The target was a CdiI immunity protein domain-containing protein from Actinoplanes.

Target sequence: MDGRPAVERVADALLAALPDFDYVYSNNIEAYDRFSPGLFFWEVVQATVRSYLGDQDEPDWRSTLDFMESAVRSGSQDERKAVGFHFLWNLPNRGDPGHDLVGELGPELTRILTRMQHGQPVD

Starting minibinder sequence: MIDFDLMPYLLIGYELEKIYGDKDKALKEVNKLARKESKPTISKDTFYEQFEDAEKYFKENYNL

The two are predicted to dock like this:
């Protein structure tokens, strides 16, 4: 059953590891009658930023960053692309609240983000 | 030619257009999100010009 799109595999793994994100998934399905990965991960990023800034306790931002680092280390190229396009690209820009979160990324997430910022493919 | 600063919103817009069958409705929702984050909204002309390039990019790089 691993013929699912990589972004759905990453989302399922996130929900299994960090069930505090279940409300994001449920709200997504209720709103659109199907899973919208871009909106799901947009909300994941927003929740992560709120946790980082102290505006929300759960899901914990450190746990979320640790999951994403593990996912890109152990995942396929397609799963690394999914994390890049859906999580890393949504992180706050320089000058926006929570941008300092970028400094908390692990080494693989940092490598991927740096490549994307220089127009390089996610390998 | 894709504007990489717009990529998160183009991804969402692409997905919403598939749900709604309506680029204008997708753009409206995308701009609602942009306003929530105090980011510039996307003009209709820019969205339409970038949409086809983004669609090709996402199909080639994702199985969305």
């Amino acid at each position: 059953m691993d013929g699912r799109p990589a972004v759905e595999r990453v989302a399922d793994a996130l929900l299994a590891a960090l069930p505090d994100f279940d409300y994001v998934y449920s709200n997504n399905i209720e709103a659109y009658d199907r899973f919208s990965p871009g909106l799901f991960f947009w909300e994941v990023v927003q929740a992560t930023v709120r946790s980082y800034l102290g505006d929300q306790d759960e899901p914990d931002w450190r746990s979320t960053l640790d999951f994403m680092e593990s996912a890109v280390r152990s995942g396929s190229q397609d799963e690394r692309k999914a994390v890049g396009f859906h999580f890393l690209w949504n992180l706050p820009n320089r000058g926006d609240p929570g941008h300092d979160l970028v400094g908390e990324l692990g080494p693989e997430l940092t490598r991927i983000l740096t490549r994307m910022q220089h127009g390089q493919p996610v390998d | 030619m894709i504007d990489f600063d717009l990529m998160p919103y183009l991804l969402i817009g692409y997905e919403l257009e598939k749900i709604y069958g309506d680029k204008d409705k997708a753009l409206k929702e995308v701009n609602k999100l942009a306003r929530k984050e105090s980011k510039p909204t996307i003009s209709k002309d820019t969205f339409y010009e970038q949409f086809e390039d983004a669609e090709k990019y996402f199909k080639e790089n994702y199985n969305l």

All the structures and binding outcomes described here were computed, and none was measured in an experiment.

## Candidate 1: E15G

The change E15G, in the binder's first helix, was predicted to be deleterious. Glu15 had hydrogen-bonded to the target's Ser36 and the backbone of Gly38 while resting against Pro37. With glycine, the binder could not be placed reliably. Glycine has no side chain to make those bonds and also loosens a helix, so either effect could have contributed. The starting design remained the incumbent.

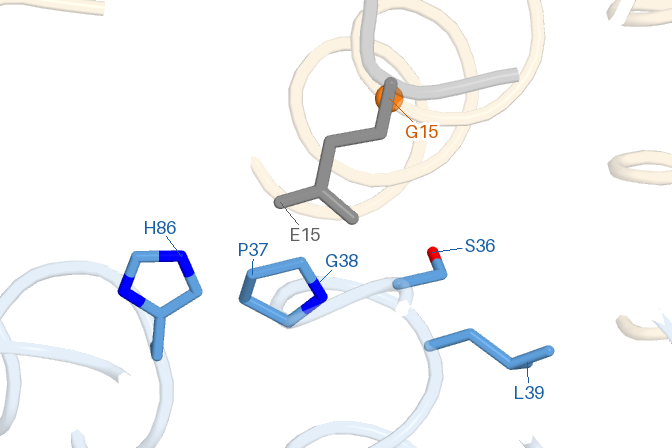
E15G beside target Ser36, Pro37 and Gly38, with the old side chain in gray, the new one in orange and the target's residues in blue. Each close-up shows one of several predicted models, with close polar atoms joined by dashes; the discussion ignores those that don't recur across predictions.

## Candidate 2: E15N

Asparagine at the same position, E15N, was predicted to destabilize the complex, and the binding geometry was again uncertain. Asparagine can form hydrogen bonds, but it is shorter than glutamate and uncharged. Polarity alone was evidently not enough to replace Glu15 at the target's Ser36 and Gly38.

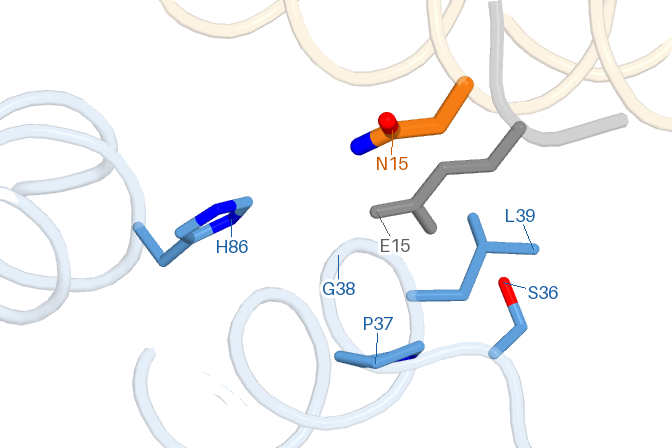
E15N shown with target Ser36, Pro37, Gly38 and Leu39.

## Candidate 3: N61W

N61W, in the binder's third helix, was predicted to be neutral. Asn61 had lain against the target's Phe85, whereas the tryptophan met Pro121. The large ring thus exchanged one contact for another with no net benefit, and the change was not kept.

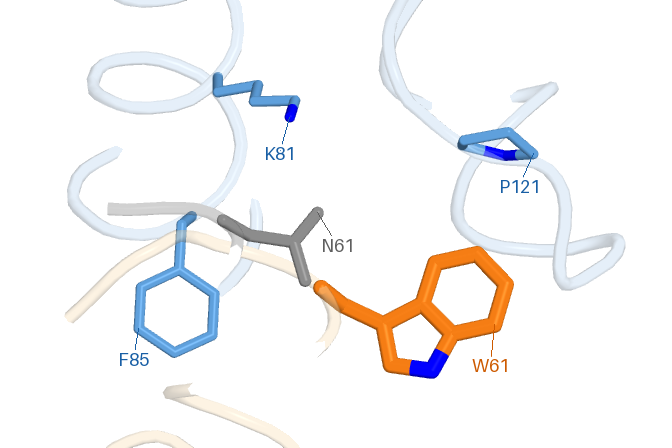
N61W near target Lys81, Phe85 and Pro121.

## Candidate 4: P8Y

The prediction for P8Y, in the first helix, was deleterious. The binder's Pro8 had nestled against the target's Trp89 and Asn90, and the tyrosine variant gave no trustworthy arrangement of the complex. A plausible reading is that the helix lay too close to the target here to accommodate a large aromatic ring.

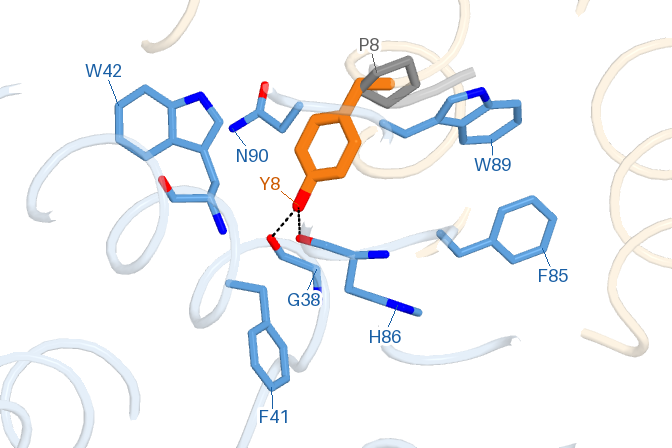
P8Y among target residues including Trp42, Trp89 and Asn90.

## Candidate 5: N61S

N61S made no appreciable difference to the predicted outcome. The serine gave up the contact that Asn61 had with the target's Phe85 and only grazed Lys81. Since the loss went unpunished, that contact probably contributed little. The incumbent kept its asparagine.

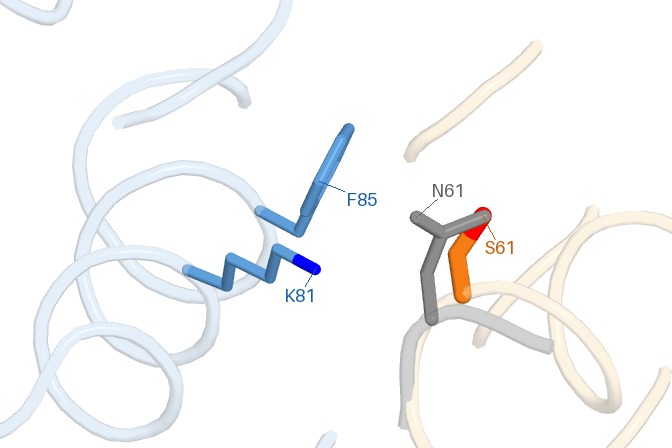
N61S beside target Lys81 and Phe85.

## Candidate 6: E15D

Shortening the binder's Glu15 to aspartate, E15D, was predicted to be deleterious. The negative charge was preserved, yet the binder's placement became unreliable. Taken with the asparagine result, this suggested that reach mattered: a carboxylate on a shorter side chain may not get to the target's Ser36 and the backbone of Gly38.

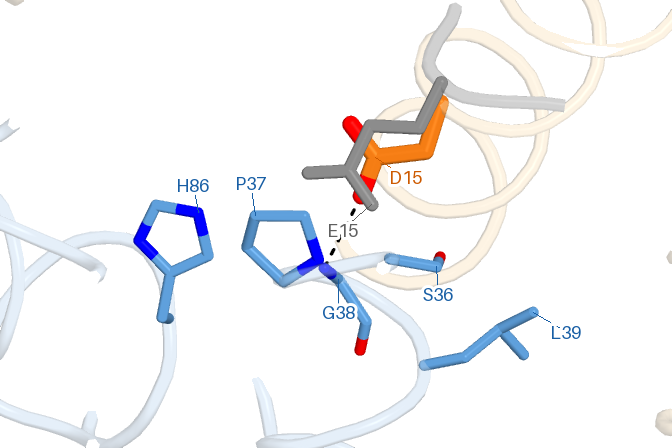
E15D with target Ser36, Pro37, Gly38 and Leu39.

## Candidate 7: N61F

With N61F, the predicted effect was neutral. The phenylalanine retained the contact with the target's Phe85 and added one with Lys81. An aromatic ring is a reasonable partner for another ring and for the aliphatic part of a lysine, but the extra contact brought no advantage and was not carried forward.

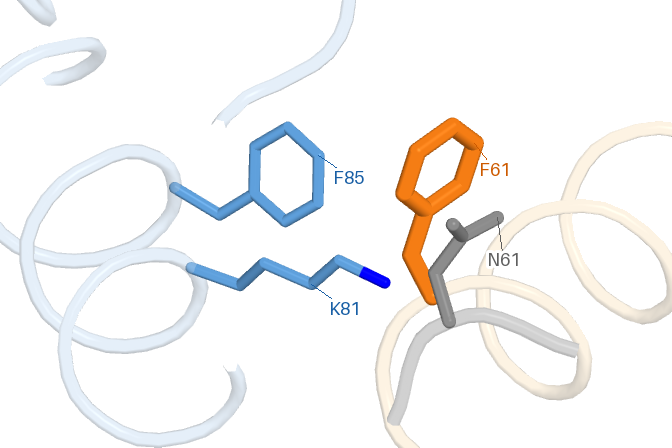
N61F alongside target Lys81 and Phe85.

## Candidate 8: E15P

E15P was predicted to destabilize the complex. No dependable binding geometry emerged once the binder's Glu15 and its hydrogen bonds to target Ser36 and Gly38 were removed. Proline lacks a backbone NH and tends to kink the middle of a helix. That may have added to the damage, but the missing glutamate side chain was common to every substitution here.

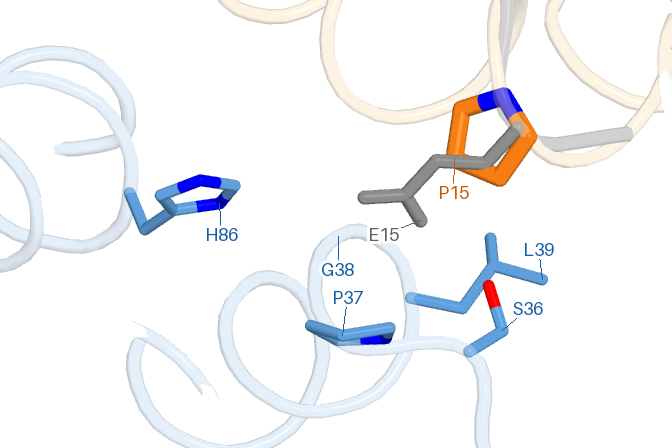
E15P near target Ser36, Pro37 and Gly38.

## Candidate 9: N61A

N61A was predicted to be neutral, though with some doubt, because the position of the binder on the target was uncertain. Alanine's contacts therefore could not be compared with that of Asn61 against the target's Phe85. With large, small, polar and nonpolar residues all faring alike, binder position 61 appeared to have little influence.

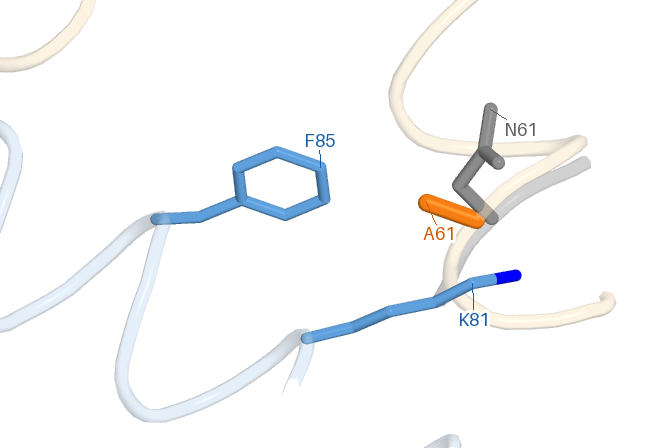
N61A shown with target Lys81 and Phe85.

## Candidate 10: K39E

The charge reversal K39E, in the loop after the binder's second helix, was predicted to be deleterious. Lys39 had only brushed the target's Asn93 and Asp96, but with glutamate the complex could not be modelled with confidence. Electrostatics can act without tight packing, so turning an attraction to Asp96 into a repulsion was a possible cause. The starting design was still the incumbent.

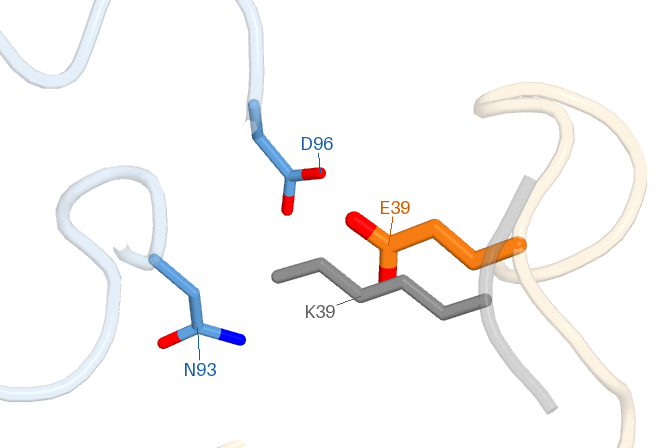
K39E near target Asn93 and Asp96.

## Candidate 11: D5R

D5R, near the start of the first helix, was predicted to be strongly beneficial. The binder's Asp5 had made no consistent contact with the target, whereas the longer arginine reached Asn93 in a target loop. Replacing an acid with a base may also have suited this acidic target, although no salt bridge from Arg5 was seen.

The interface adjusted elsewhere too. Binder Met7 gained contact with target Phe85, and binder Pro8 shifted from Trp89 to Trp42. Binder Glu15 now rested against Ser36 without hydrogen-bonding to it, and binder Glu37 left Trp42. The gain may therefore have reflected a reseating of the binder as well as the new contact. This candidate became the incumbent.

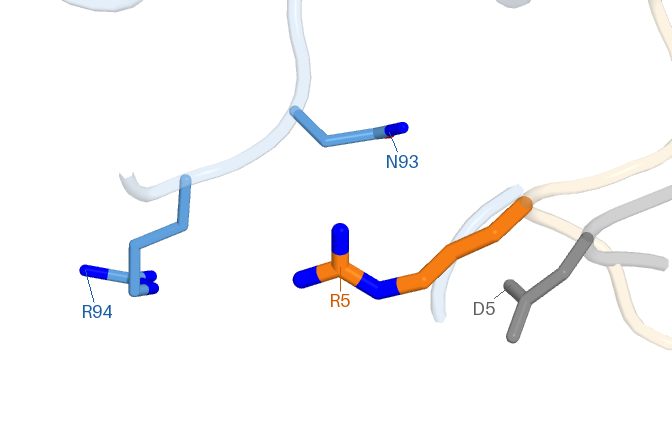
D5R beside target Asn93 and Arg94.

## Candidate 12: L64R

At the binder's C-terminus, L64R was predicted to destabilize the complex severely. In the incumbent, Leu64 leaned on the target's Phe85, but arginine found no lasting partner. Binder Tyr62 gained contact with target His86, while binder Met7, Leu11 and Glu15 came away from target Phe85, Gly38 and Ser36, respectively. A charged, flexible side chain was probably a poor substitute for leucine beside this aromatic surface.

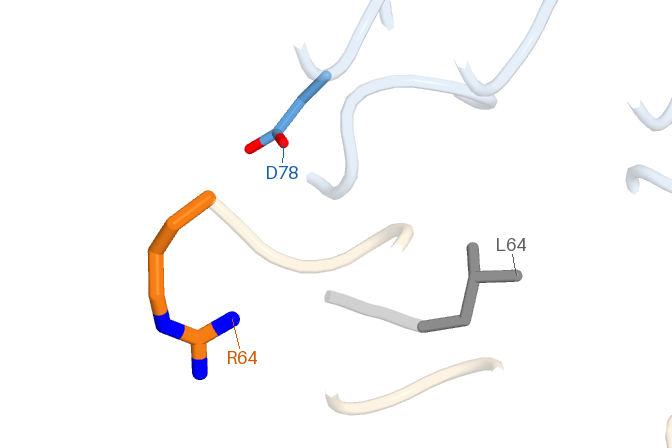
L64R with target Asp78, the old binder laid onto the new pose.

## Candidate 13: I12T

I12T, in the first helix, was predicted to be strongly deleterious. The binder's Ile12 had fitted against the target's Gly38, Leu39 and Trp42, and threonine kept Leu39 and Trp42 but lost Gly38. Binder Leu11 also lost Gly38 and binder Met7 lost Phe85, while Pro8 regained the target's Trp89. Threonine is branched like isoleucine but smaller and polar, so it likely underfilled this hydrophobic site and placed a hydroxyl where it had no partner.

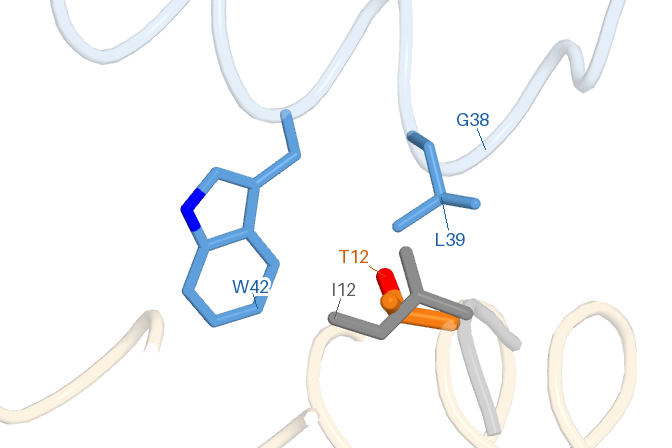
I12T against target Gly38, Leu39 and Trp42.

## Candidate 14: L64Y

L64Y came out neutral in the prediction. In place of leucine's contact with the target's Phe85, the tyrosine lay against His86 and hydrogen-bonded to it. Binder Tyr62 also gained contacts with target Ala82 and His86. Unlike arginine, tyrosine found a partner, which may have made up for the lost leucine. The incumbent retained Leu64.

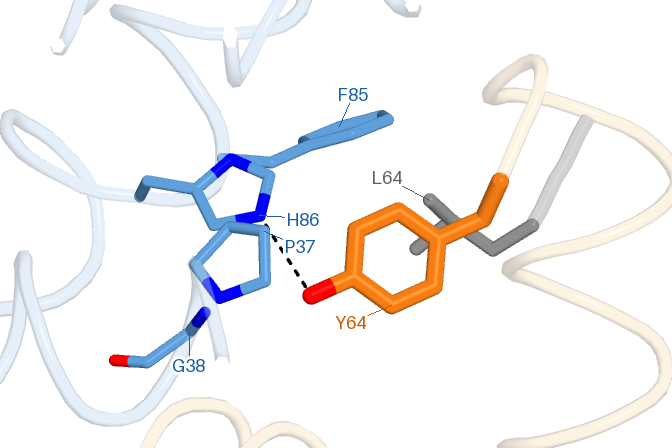
L64Y near target Pro37, Gly38, Phe85 and His86.

## Candidate 15: E37T

In the second helix, E37T was predicted to be deleterious. The binder's Glu37 had formed a salt bridge with the target's Arg50 and touched Gln46, though it also sat near the like-charged Glu43. Threonine kept Gln46 and hydrogen-bonded to Trp42, but gave up the salt bridge.

Binder Tyr9 gained contact with target Trp42, and binder Tyr62 gained Ala82 and a hydrogen bond to His86, while Met7 and Leu11 lost the target's Phe85 and Gly38. The pairing with Arg50 seemed to be worth more than the new contacts and the relief from repulsion together.

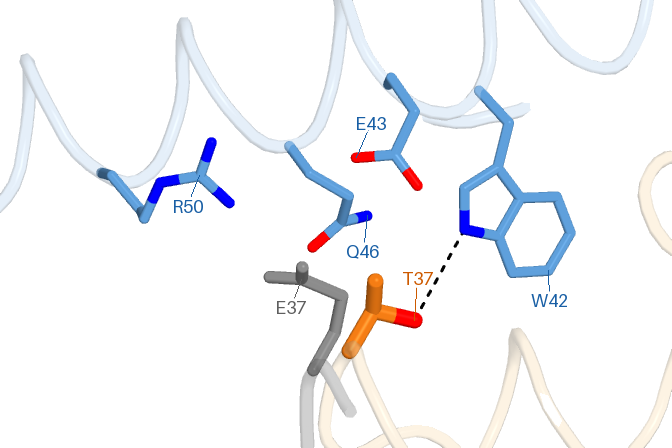
E37T with target Trp42, Glu43, Gln46 and Arg50.

## Candidate 16: K18T

K18T, late in the first helix, was predicted to be neutral. Lysine and threonine each made only a glancing contact with the target's Arg34, and removing a positive charge near that arginine brought no evident benefit. Binder Met7, Leu11 and Phe58 lost contact with target Phe85 without an overall penalty. The change was set aside.

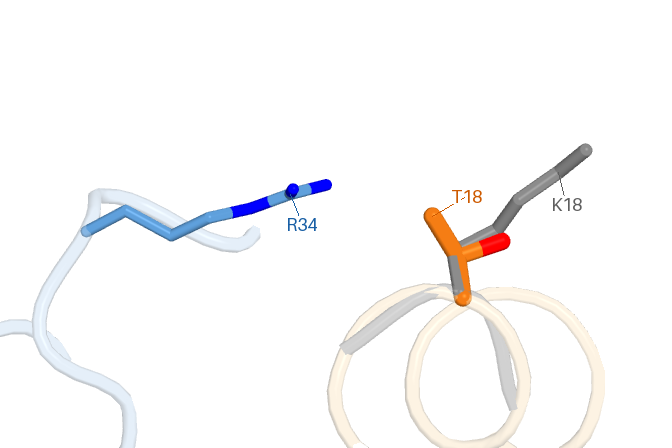
K18T beside target Arg34.

## Candidate 17: P8A

P8A was predicted neither to stabilize nor to destabilize the complex, and the incumbent kept its proline. Pro8 had touched the target's Trp42 and Asn90, whereas alanine only skimmed Trp89 and Asn90. Binder Phe4 picked up target Leu113, Met116 and Gln117, perhaps compensating as Met7 and Phe58 lost target Phe85 and Leu11 lost target Gly38. Set beside P8Y, which was tested on the starting design, this suggested that small size mattered more than the proline ring.

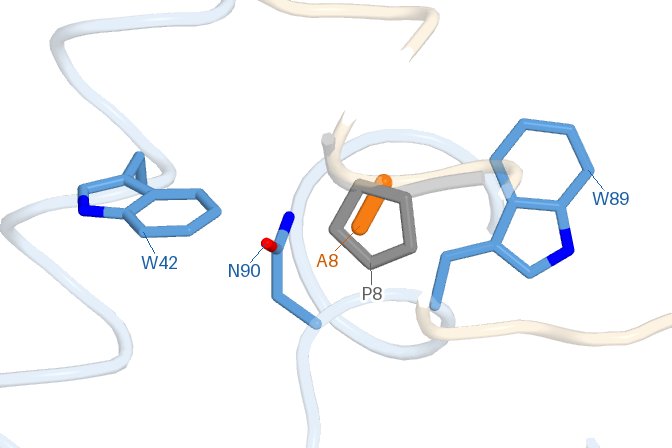
P8A near target Trp42, Trp89 and Asn90.

## Candidate 18: F58L

F58L, in the third helix, was predicted to stabilize the complex. Leucine touched the target's Phe85, just as phenylalanine had. Binder Tyr62 gained contacts with target Ala82 and His86, including a hydrogen bond to the histidine. Meanwhile binder Met7 and Leu11 lost Phe85, and Leu11 also lost Gly38.

The smaller hydrophobic side chain may have let this end of the binder settle more comfortably. However, similar Tyr62 contacts had appeared with L64Y and E37T without improvement, so they did not fully explain the gain. This candidate, carrying both D5R and F58L, became the incumbent.

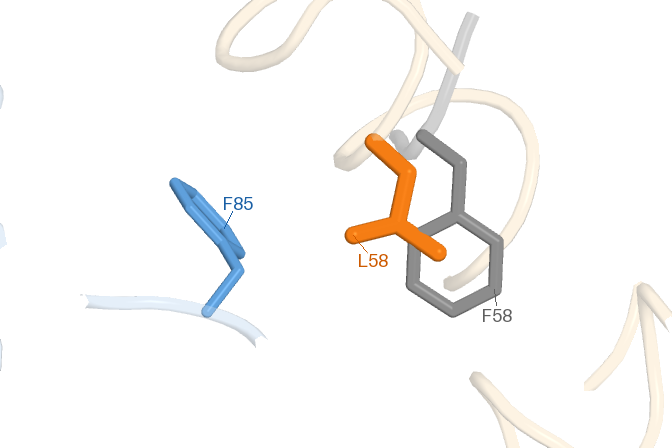
F58L against target Phe85.

## Candidate 19: L58E

L58E was predicted to be strongly deleterious. The binder's Leu58 had rested on the target's Phe85, whereas glutamate made only marginal contact with His86. Binder Leu11 lost target His86, binder Tyr57 lost target Trp89, and binder Glu29 lost its hydrogen bond to target Tyr32. New contacts from binder Pro8 to Trp89 and from binder Asn61 to Lys81 did not compensate. A carboxylate is costly to bury beside a phenyl ring, and the position appeared to need a nonpolar residue.

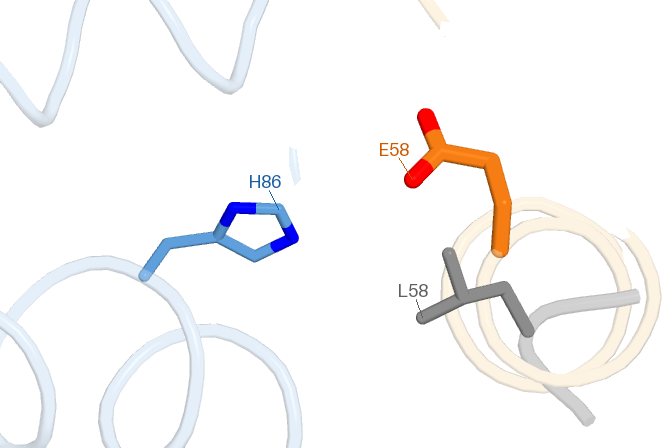
L58E with target His86, the old binder laid onto the new pose.

## The overall best design

The best design was candidate 18, which differed from the start by D5R and F58L. It was predicted to be a large improvement on the starting design, and its interface was modelled with confidence.

Final sequence: MIDFRLMPYLLIGYELEKIYGDKDKALKEVNKLARKESKPTISKDTFYEQFEDAEKYLKENYNL

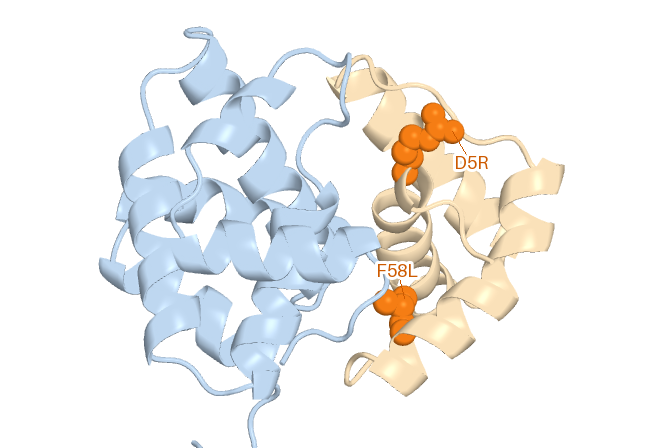
The whole final complex, with the target in pale blue, the binder in pale orange and the side chains that differ from the start as orange spheres.

## What this target wants from a binder

The predictions favored a largely nonpolar first helix laid across the target's Gly38, Leu39, Trp42, His86 and Trp89. Binder position 12 did much better with isoleucine than with the smaller, polar threonine, and position 8 accepted proline or alanine but not tyrosine. Binder Phe4, Met7, Leu11, Leu16 and Ile19 completed this face, and Leu33 in the second helix also met target Trp42, although these residues were never varied.

Around that core, the predictions favored particular charged side chains. Binder position 15 needed glutamate, probably for its reach: in the final model it hydrogen-bonded to the backbone of target Gly38 and Leu39. Arginine at binder position 5, against target Asn93, gave the largest predicted gain. Binder Glu37, paired with target Arg50, was preferred to threonine, and binder Lys39 was preferred to glutamate.

At the target's Phe85 and His86, the predictions favored nonpolar or aromatic partners. Leucine was better than phenylalanine at binder position 58, with the unvaried Tyr57 and Tyr62 making contacts alongside it, and position 64 accepted leucine or tyrosine. Binder position 61 was indifferent to the changes tried, as was position 18 in its one test. The predictions argued most strongly against putting polar or charged residues at the binder's hydrophobic contacts, namely threonine at 12, glutamate at 58 and arginine at 64.